# Designing a minibinder against UPF0235 protein HC901_03785

Our target is the bacterial UPF0235 protein HC901_03785.

Target sequence: MPPVSCHLEILATPKASRTRVAGWHDGRIKIQIAAPPVDGAANDALLAFLAKTLSLANRQLTLEKGAGGRRKTVLVHGLGLTEALCRLGLPPTGGSVRPES

Starting binder sequence: SELEELKEILKELYKINKIMLMIIWEIMEEFRKKNPGDEEKIERFDERLDEISDYLFKPLDDNMEYLEDRIEELEKEAKQ

The predicted pose of the binder on its target:
Amino acid sequence: MPPVSCHLEILATPKASRTRVAGWHDGRIKIQIAAPPVDGAANDALLAFLAKTLSLANRQLTLEKGAGGRRKTVLVHGLGLTEALCRLGLPPTGGSVRPES
Amino acid sequence: SELEELKEILKELYKINKIMLMIIWEIMEEFRKKNPGDEEKIERFDERLDEISDYLFKPLDDNMEYLEDRIEELEKEAKQ
Repeated sequence: MPPVSCHLEILATPKASRTRVAGWHDGRIKIQIAAPPVDGAANDALLAFLAKTLSLANRQLTLEKGAGGRRKTVLVHGLGLTEALCRLGLPPTGGSVRPES
Repeated sequence: SELEELKEILKELYKINKIMLMIIWEIMEEFRKKNPGDEEKIERFDERLDEISDYLFKPLDDNMEYLEDRIEELEKEAKQ
């Protein structure tokens, strides 16, 4: 059996109050991150939030693209895309910000 | 390579814009600490922070994606 994995396409933005999933934004999962907007702190906060929200170990998450930018790709080991989206509180894949496309 | 040099220039521009965003973030945090009961203004500041993040970073995000697409194209051509 092939191992279950998925890629999460994320738009990570700063927030002063709390980290939250803000919904779909232009084909990416917008996550607002309550951490100082510096590379290490913001990326660490994102991965910790995802591990907690997806109930995964930190080693199951890899920041594959976008360490220095807002548009990030996170590889998730041990969880499929549909289940990951469900745990993030998002609708299943029909997932553009333009629902009639 | 030229593409790697362009990526390094973009990384420096990201650093500059992150410094500006950090200053703005620290000012907003100082306001929050001095005015903890002003929840409506704090929420409006979060919305403006989101807007500022777009102004500072969307052009850099777009250009980084363009460069990554070009790198993928060159790697595909090199494997023909």

Every structure and every effect on binding that we discuss is a computer prediction, not a measurement.

## Mutant 1: L21F and D50E

All told, the L21F and D50E mutant is predicted to bind about as well as the starting design. In the binder's first helix, F21 rests against the same target prolines as the leucine, P14 and P37. In the second helix, E50 keeps the salt bridge to target K30, while its hydrogen bond moves from target T13 to Q32. These look like even trades, and we keep the starting design.

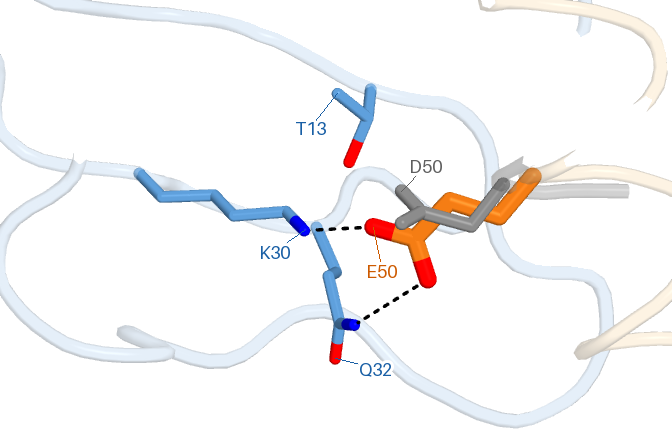
D50E beside target T13, K30 and Q32, with the old side chain in gray, the new one in orange and target residues in blue. Throughout, dashed lines are the polar contacts of just the one model drawn; the text counts only contacts that most of the models share.

## Mutant 2: F57Q and D62W

Applied to this binder, F57Q and D62W are predicted to be highly detrimental. In the starting design, F57 lies against target R70 and D62 pairs with target R71. The mutant cannot be placed reliably, so we have no new contacts to read. Plausibly, it suffers from giving up both a nonpolar surface and a negative charge beside these arginines. We carry neither mutation forward.

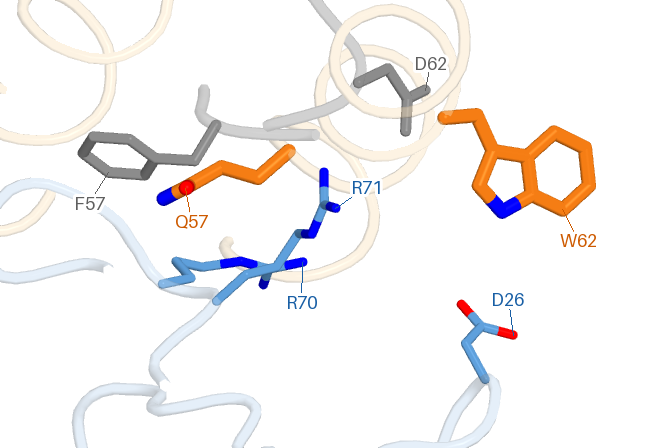
F57Q and D62W with target D26, R70 and R71.

## Mutant 3: Y14H and L21F

With Y14H and L21F, the binder's predicted hold on the target tightens greatly. Y14 only grazes target G68 and G69, whereas the smaller histidine settles against G68. F21 adds target T13 to the leucine's proline contacts. Nearby, binder N17 takes over from K18 in hydrogen bonding to the target's G68 backbone, and binder I24 and M28 reach target P14.

Glycine leaves its backbone exposed, so a smaller ring may let the first helix sit closer. We have seen L21F bring no gain with another partner, which points toward Y14H, but neither mutation is tested alone. This pair becomes the best design so far.

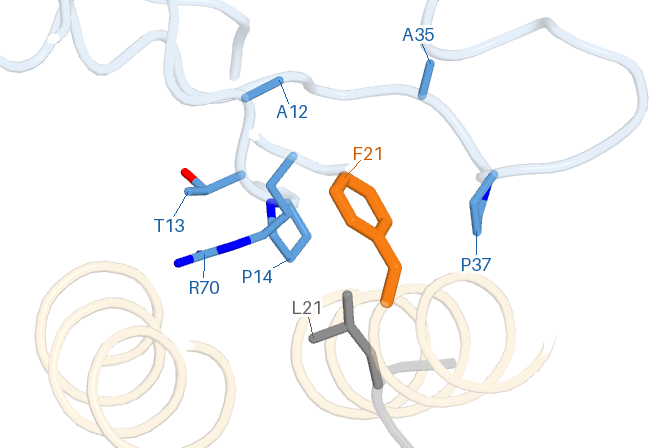
L21F with target A12, T13, P14, A35, P37 and R70, the old binder laid onto the new pose.

## Mutant 4: D50S and F57M

Next come D50S and F57M, and the predicted consequence for complex formation is a clear gain. D50 has a salt bridge to target K30 and hydrogen bonds to target T13 and Q32; serine simply hydrogen bonds to K30. M57 lies against target R70 as the phenylalanine does, and binder F21 now reaches target A42.

Perhaps a small polar group and a flexible nonpolar chain let the helices seat more comfortably, though we cannot divide the credit. Both mutations join Y14H and L21F in the best design so far.

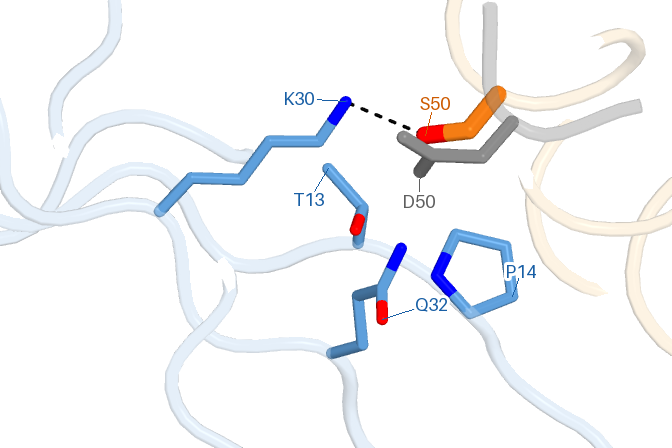
D50S with target T13, P14, K30 and Q32.

## Mutant 5: F21T and E68D

Overall, the F21T and E68D mutant is expected to bind no differently from the best design so far. Threonine gives up the ring's contacts with target T13 and A42, but keeps P14 and touches P37. Binder E68 only brushes target G66, and the shorter aspartate finds no lasting partner. Position 21 apparently does not need an aromatic ring. We keep neither change.

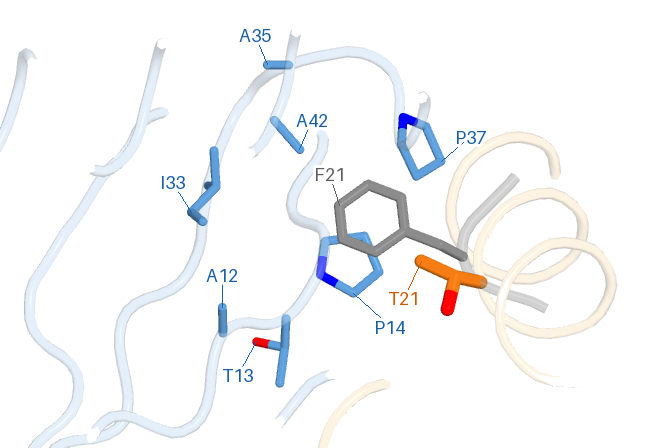
F21T with target A12, T13, P14, I33, A35, P37 and A42.

## Mutant 6: W25Y and M28F

In this binder, W25Y and M28F are predicted to harm binding severely. W25 spans target P14, A35, P36 and P37, and hydrogen bonds to the A35 backbone. Tyrosine loses P14 and that bond. F28 keeps the methionine's contacts with target P14 and K15 and adds A16, but binder E43 loses its salt bridge to K15.

Tryptophan offers prolines a broad flat face and also carries a hydrogen bond donor, a combination that may be hard to replace here. We drop the pair.

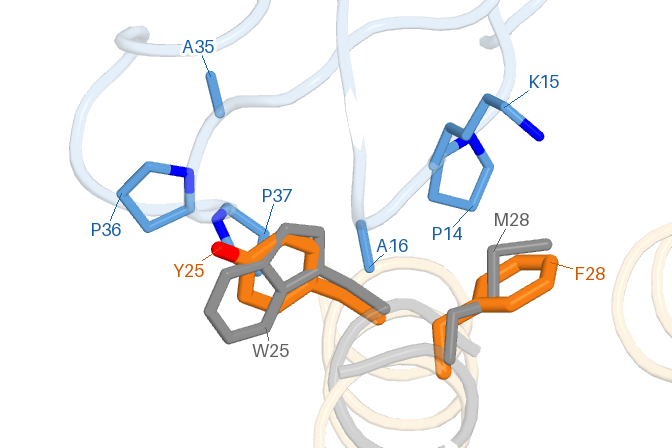
W25Y and M28F with target P14, K15, A16, A35, P36 and P37.

## Mutant 7: M57S and D61Q

With M57S and D61Q, the modelled grip loosens drastically. In the best design so far, M57 leans on target R70, while D61 lies against target R70 and R71 and forms a salt bridge with R70. No trustworthy arrangement emerges for the mutant. We can only infer that removing nonpolar bulk and negative charge leaves the arginines poorly matched, and we set it aside.

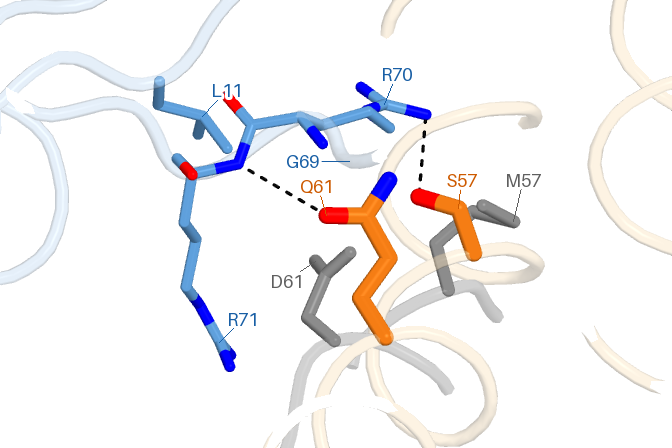
D61Q and M57S with target L11, G69, R70 and R71.

## Mutant 8: E47Y and D61N

For E47Y and D61N, the computed consequence is a large loss of binding. Position 47 has no stable target contact before or after. N61 still touches target R71 but loses R70, and binder D54 loses its salt bridge to R70 too. New hydrogen bonds to that arginine from binder N17 and S53 apparently do not compensate. Asparagine is nearly aspartate's shape, so the missing charge is a reasonable suspect. We keep neither mutation.

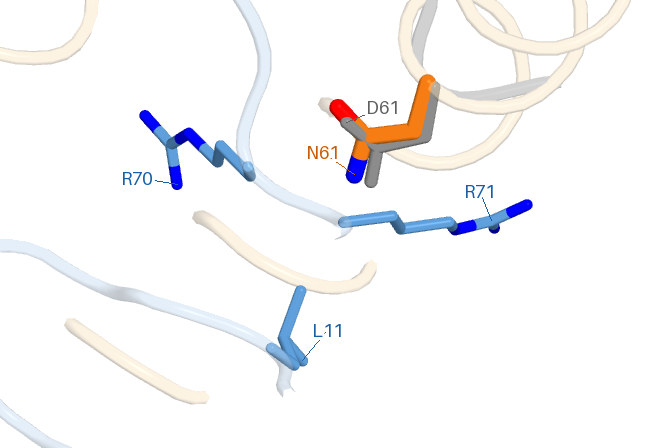
D61N with target L11, R70 and R71.

## Mutant 9: E43Q and M64W

Taken together, E43Q and M64W give a mutant predicted to bind far more weakly. Neutral Q43 loses the salt bridge to target K15 and only skims target R20. W64 extends the methionine's contact with target G69 to G68, while binder F21 slips off target A42. The lost charge pair could be responsible, or the bulky ring against the glycine loop. Neither goes forward.

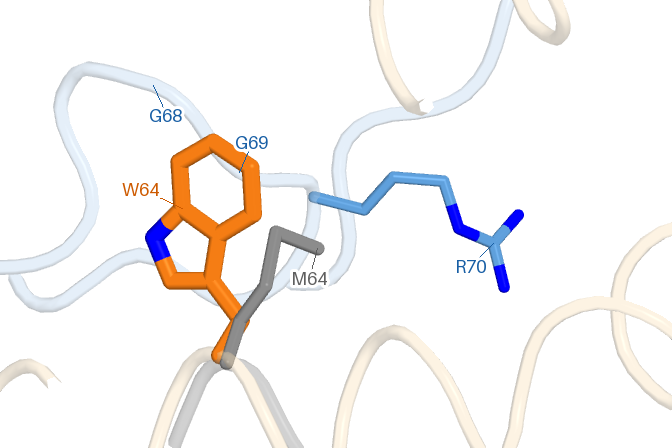
M64W with target G68, G69 and R70.

## Mutant 10: E29R and D54E

Applied here, E29R and D54E are predicted to be detrimental. Position 29 hardly meets target A16 with either side chain. D54 sits against target H25 and bridges target K30 and R70; glutamate keeps H25 and R70 but loses K30. The shorter acid may fit better between those positive charges, although the charge reversal at 29 could also matter. The best design so far stands.

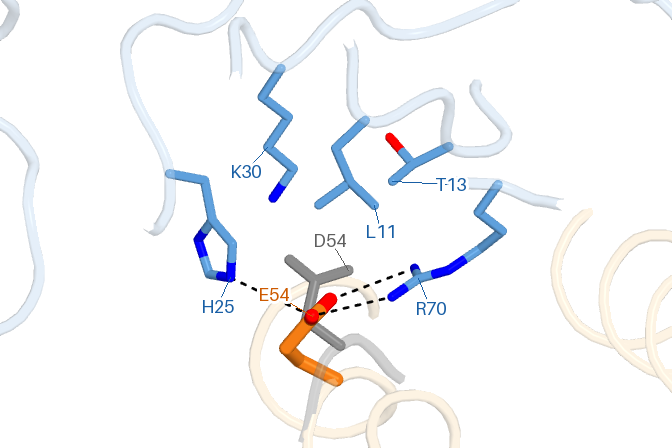
D54E with target L11, T13, H25, K30 and R70.

## Mutant 11: E68Q and E72L

With E68Q and E72L, the predicted hold is essentially unchanged. Q68 trades a faint contact with target G66 for a firmer one with target K65, while L72 loses the glutamate's slight touch on K65. This end of the second helix seems peripheral, since both acids can go at little cost. We do not adopt the pair.

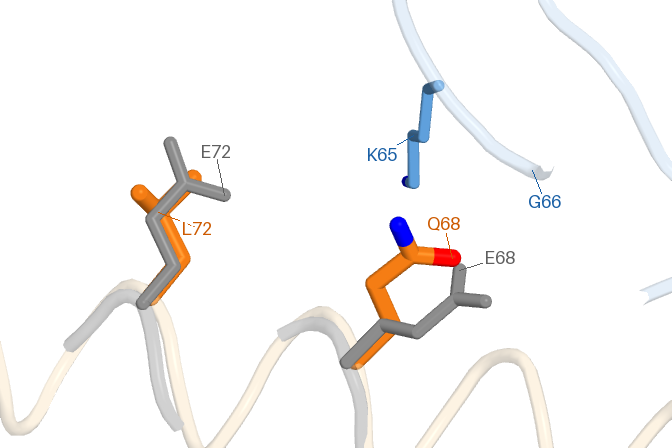
E68Q and E72L with target K65 and G66.

## Mutant 12: M28Y and E29Y

Now take M28Y and E29Y, whose predicted effect on complex formation is a loss. Y28 retains target P14 and K15 and adds A16, while position 29 still only grazes A16. The contacts do not explain the decline, though this is again an aromatic ring at 28 touching more without an overall benefit. We leave both out.

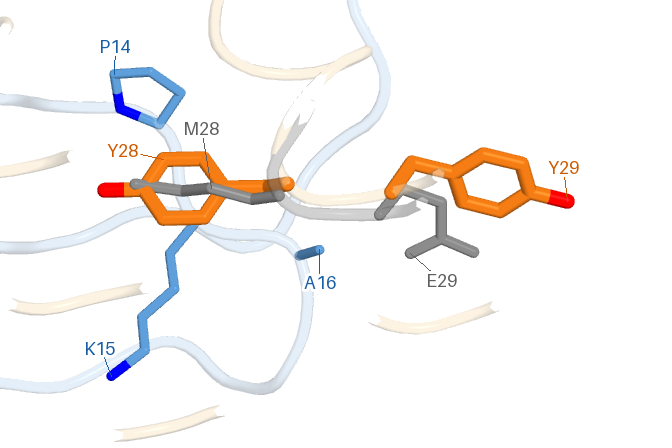
M28Y and E29Y with target P14, K15 and A16.

## Mutant 13: F21M and R32D

On balance, the F21M and R32D mutant is expected to bind about equally well. M21 keeps target P14 and exchanges T13 and A42 for P37 and R70. D32 loses the arginine's contact with target S17, which appears dispensable. Notice that every residue we have seen at binder position 21 reaches target P14, which may explain its tolerance. We stay with the best design so far.

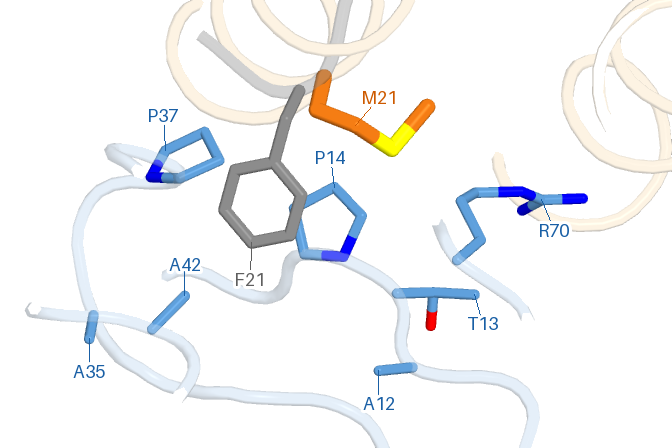
F21M with target A12, T13, P14, A35, P37, A42 and R70.

## Mutant 14: M28A and D61E

Introducing M28A and D61E is predicted to be very damaging. Alanine loses the methionine's contacts with target P14 and K15. E61 keeps its salt bridge to target R70 and even adds one to R71, yet binder H14 leaves target G68 and binder F21 shifts toward R70.

A gap at 28 may unseat the first helix, or the longer acid may displace the binder. Either way, keeping the charge at 61 is not enough in this mutant, and we discard it.

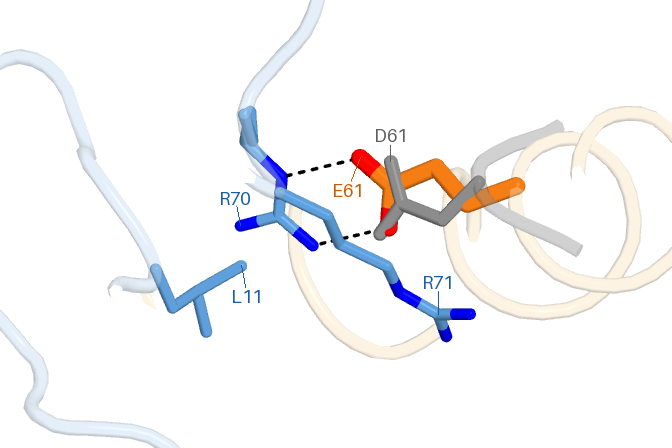
D61E with target L11, R70 and R71.

## Mutant 15: W25M and M28Y

With W25M and M28Y, the computed hold loosens sharply. The original residues together cover target P14, K15 and the stretch from A35 to P37, but the mutant's position on the target is too uncertain to interpret. Methionine has neither tryptophan's flat face nor its ring NH, a plausible cost on top of any from Y28. We retain W25 and M28.

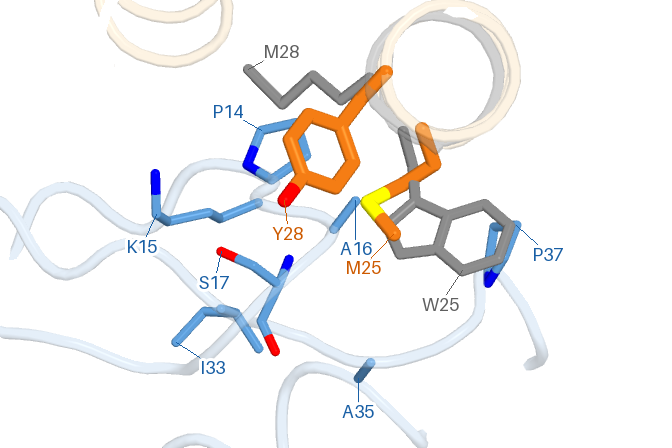
W25M and M28Y with target P14, K15, A16, S17, I33, A35 and P37, the mutant laid onto the earlier design's pose.

## Mutant 16: W25F and E43Q

For W25F paired with E43Q, the predicted result is weaker binding. F25 touches target K15 and P37, losing P14, A35, P36 and the backbone hydrogen bond. Q43 again gives up the salt bridge to target K15. Either loss could account for the decline, and we keep neither mutation.

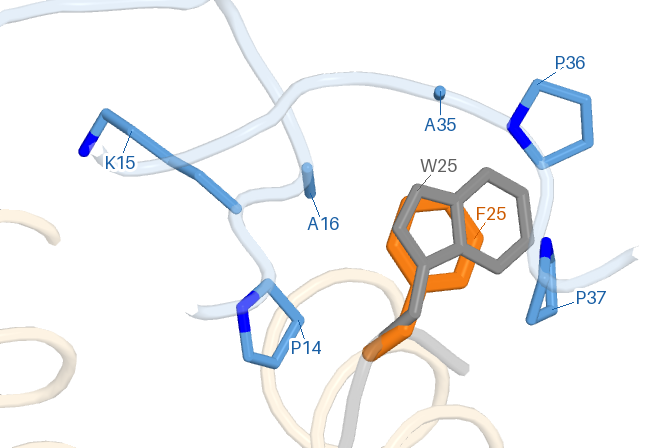
W25F with target P14, K15, A16, A35, P36 and P37.

## Mutant 17: W25F and M57R

All told, the W25F and M57R mutant is predicted to bind much more weakly. Here F25 lies along target A34 to P37, but still misses P14 and the hydrogen bond. R57 touches target R70 as the methionine does, now placing positive charge beside positive charge. Repulsion probably adds to the cost of losing tryptophan. The best design so far is unchanged.

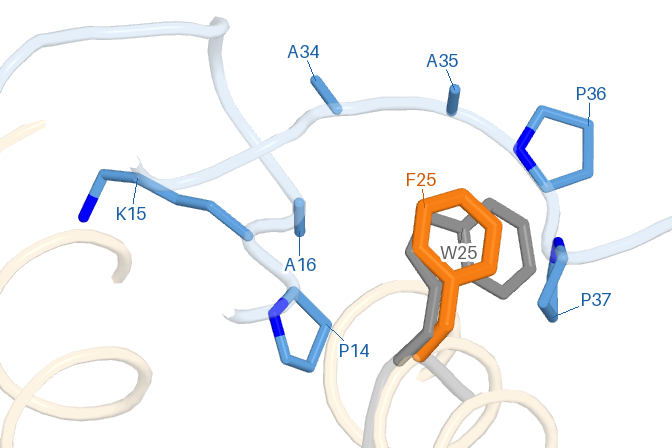
W25F with target P14, K15, A16, A34, A35, P36 and P37.

## Mutant 18: H14W and N17Y

Applied to this binder, H14W and N17Y are predicted to be strongly detrimental. W14 moves from target G68 to R70. Y17 meets target P14, abandoning the asparagine's contact with target G69 and its hydrogen bond to the G68 backbone. Both leave the glycine loop, suggesting that large rings fit poorly there. We keep H14 and N17.

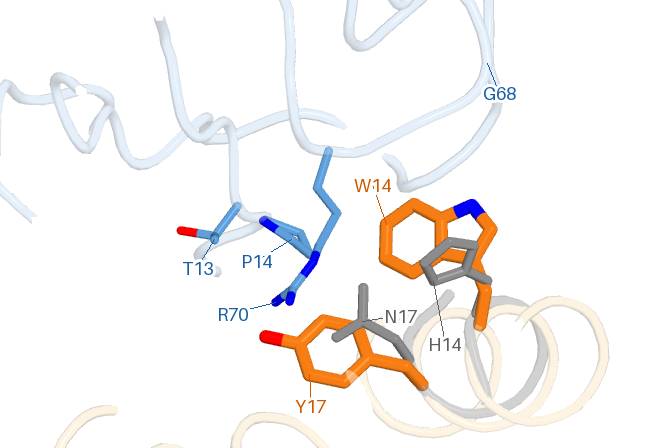
N17Y and H14W with target T13, P14, G68 and R70, the old binder laid onto the new pose.

## What this target wants from a binder

The best design overall is mutant 4, carrying Y14H, L21F, D50S and F57M. It is predicted to bind far better than the start, with a confidently modelled interface.

Final binder sequence: SELEELKEILKELHKINKIMFMIIWEIMEEFRKKNPGDEEKIERFDERLSEISDYLMKPLDDNMEYLEDRIEELEKEAKQ

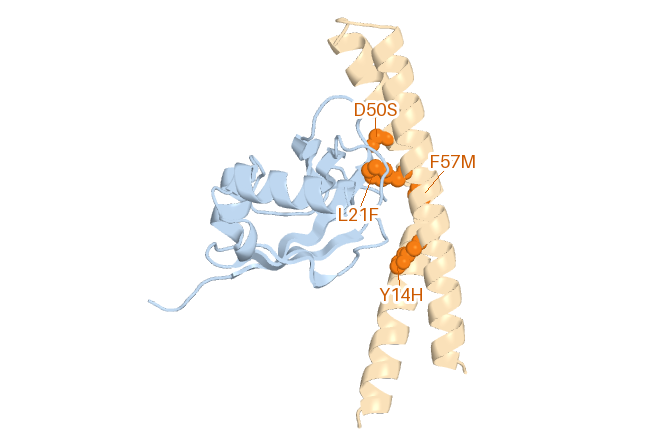
The whole final complex, with the target in pale blue, the binder in pale orange and side chains that differ from the start as orange spheres.

Because the mutations come in pairs, our lessons about single positions are inferences. On the first helix, the predictions favor tryptophan at 25, covering the target's prolines and hydrogen bonding to its A35 backbone, with flexible methionine at 28 against target P14 and K15. They favor modestly sized polar residues, H14 and N17, against the target's glycine loop.

On the second helix, they favor acids facing the target's positive charges: E43 at K15, D54 between K30 and R70, and D61 and D62 by R70 and R71. Small, polar S50 suits target K30, and nonpolar M57 suits the side of target R70. Binder positions 21, 32, 68 and 72 look more forgiving.

The predictions argue against replacing W25, putting alanine or an aromatic ring at 28, crowding the glycine loop, placing polar or positive residues at 57, and neutralizing or lengthening the key acids. Above all, they favor side chains matched to their site in size and charge over those that merely touch more of the target.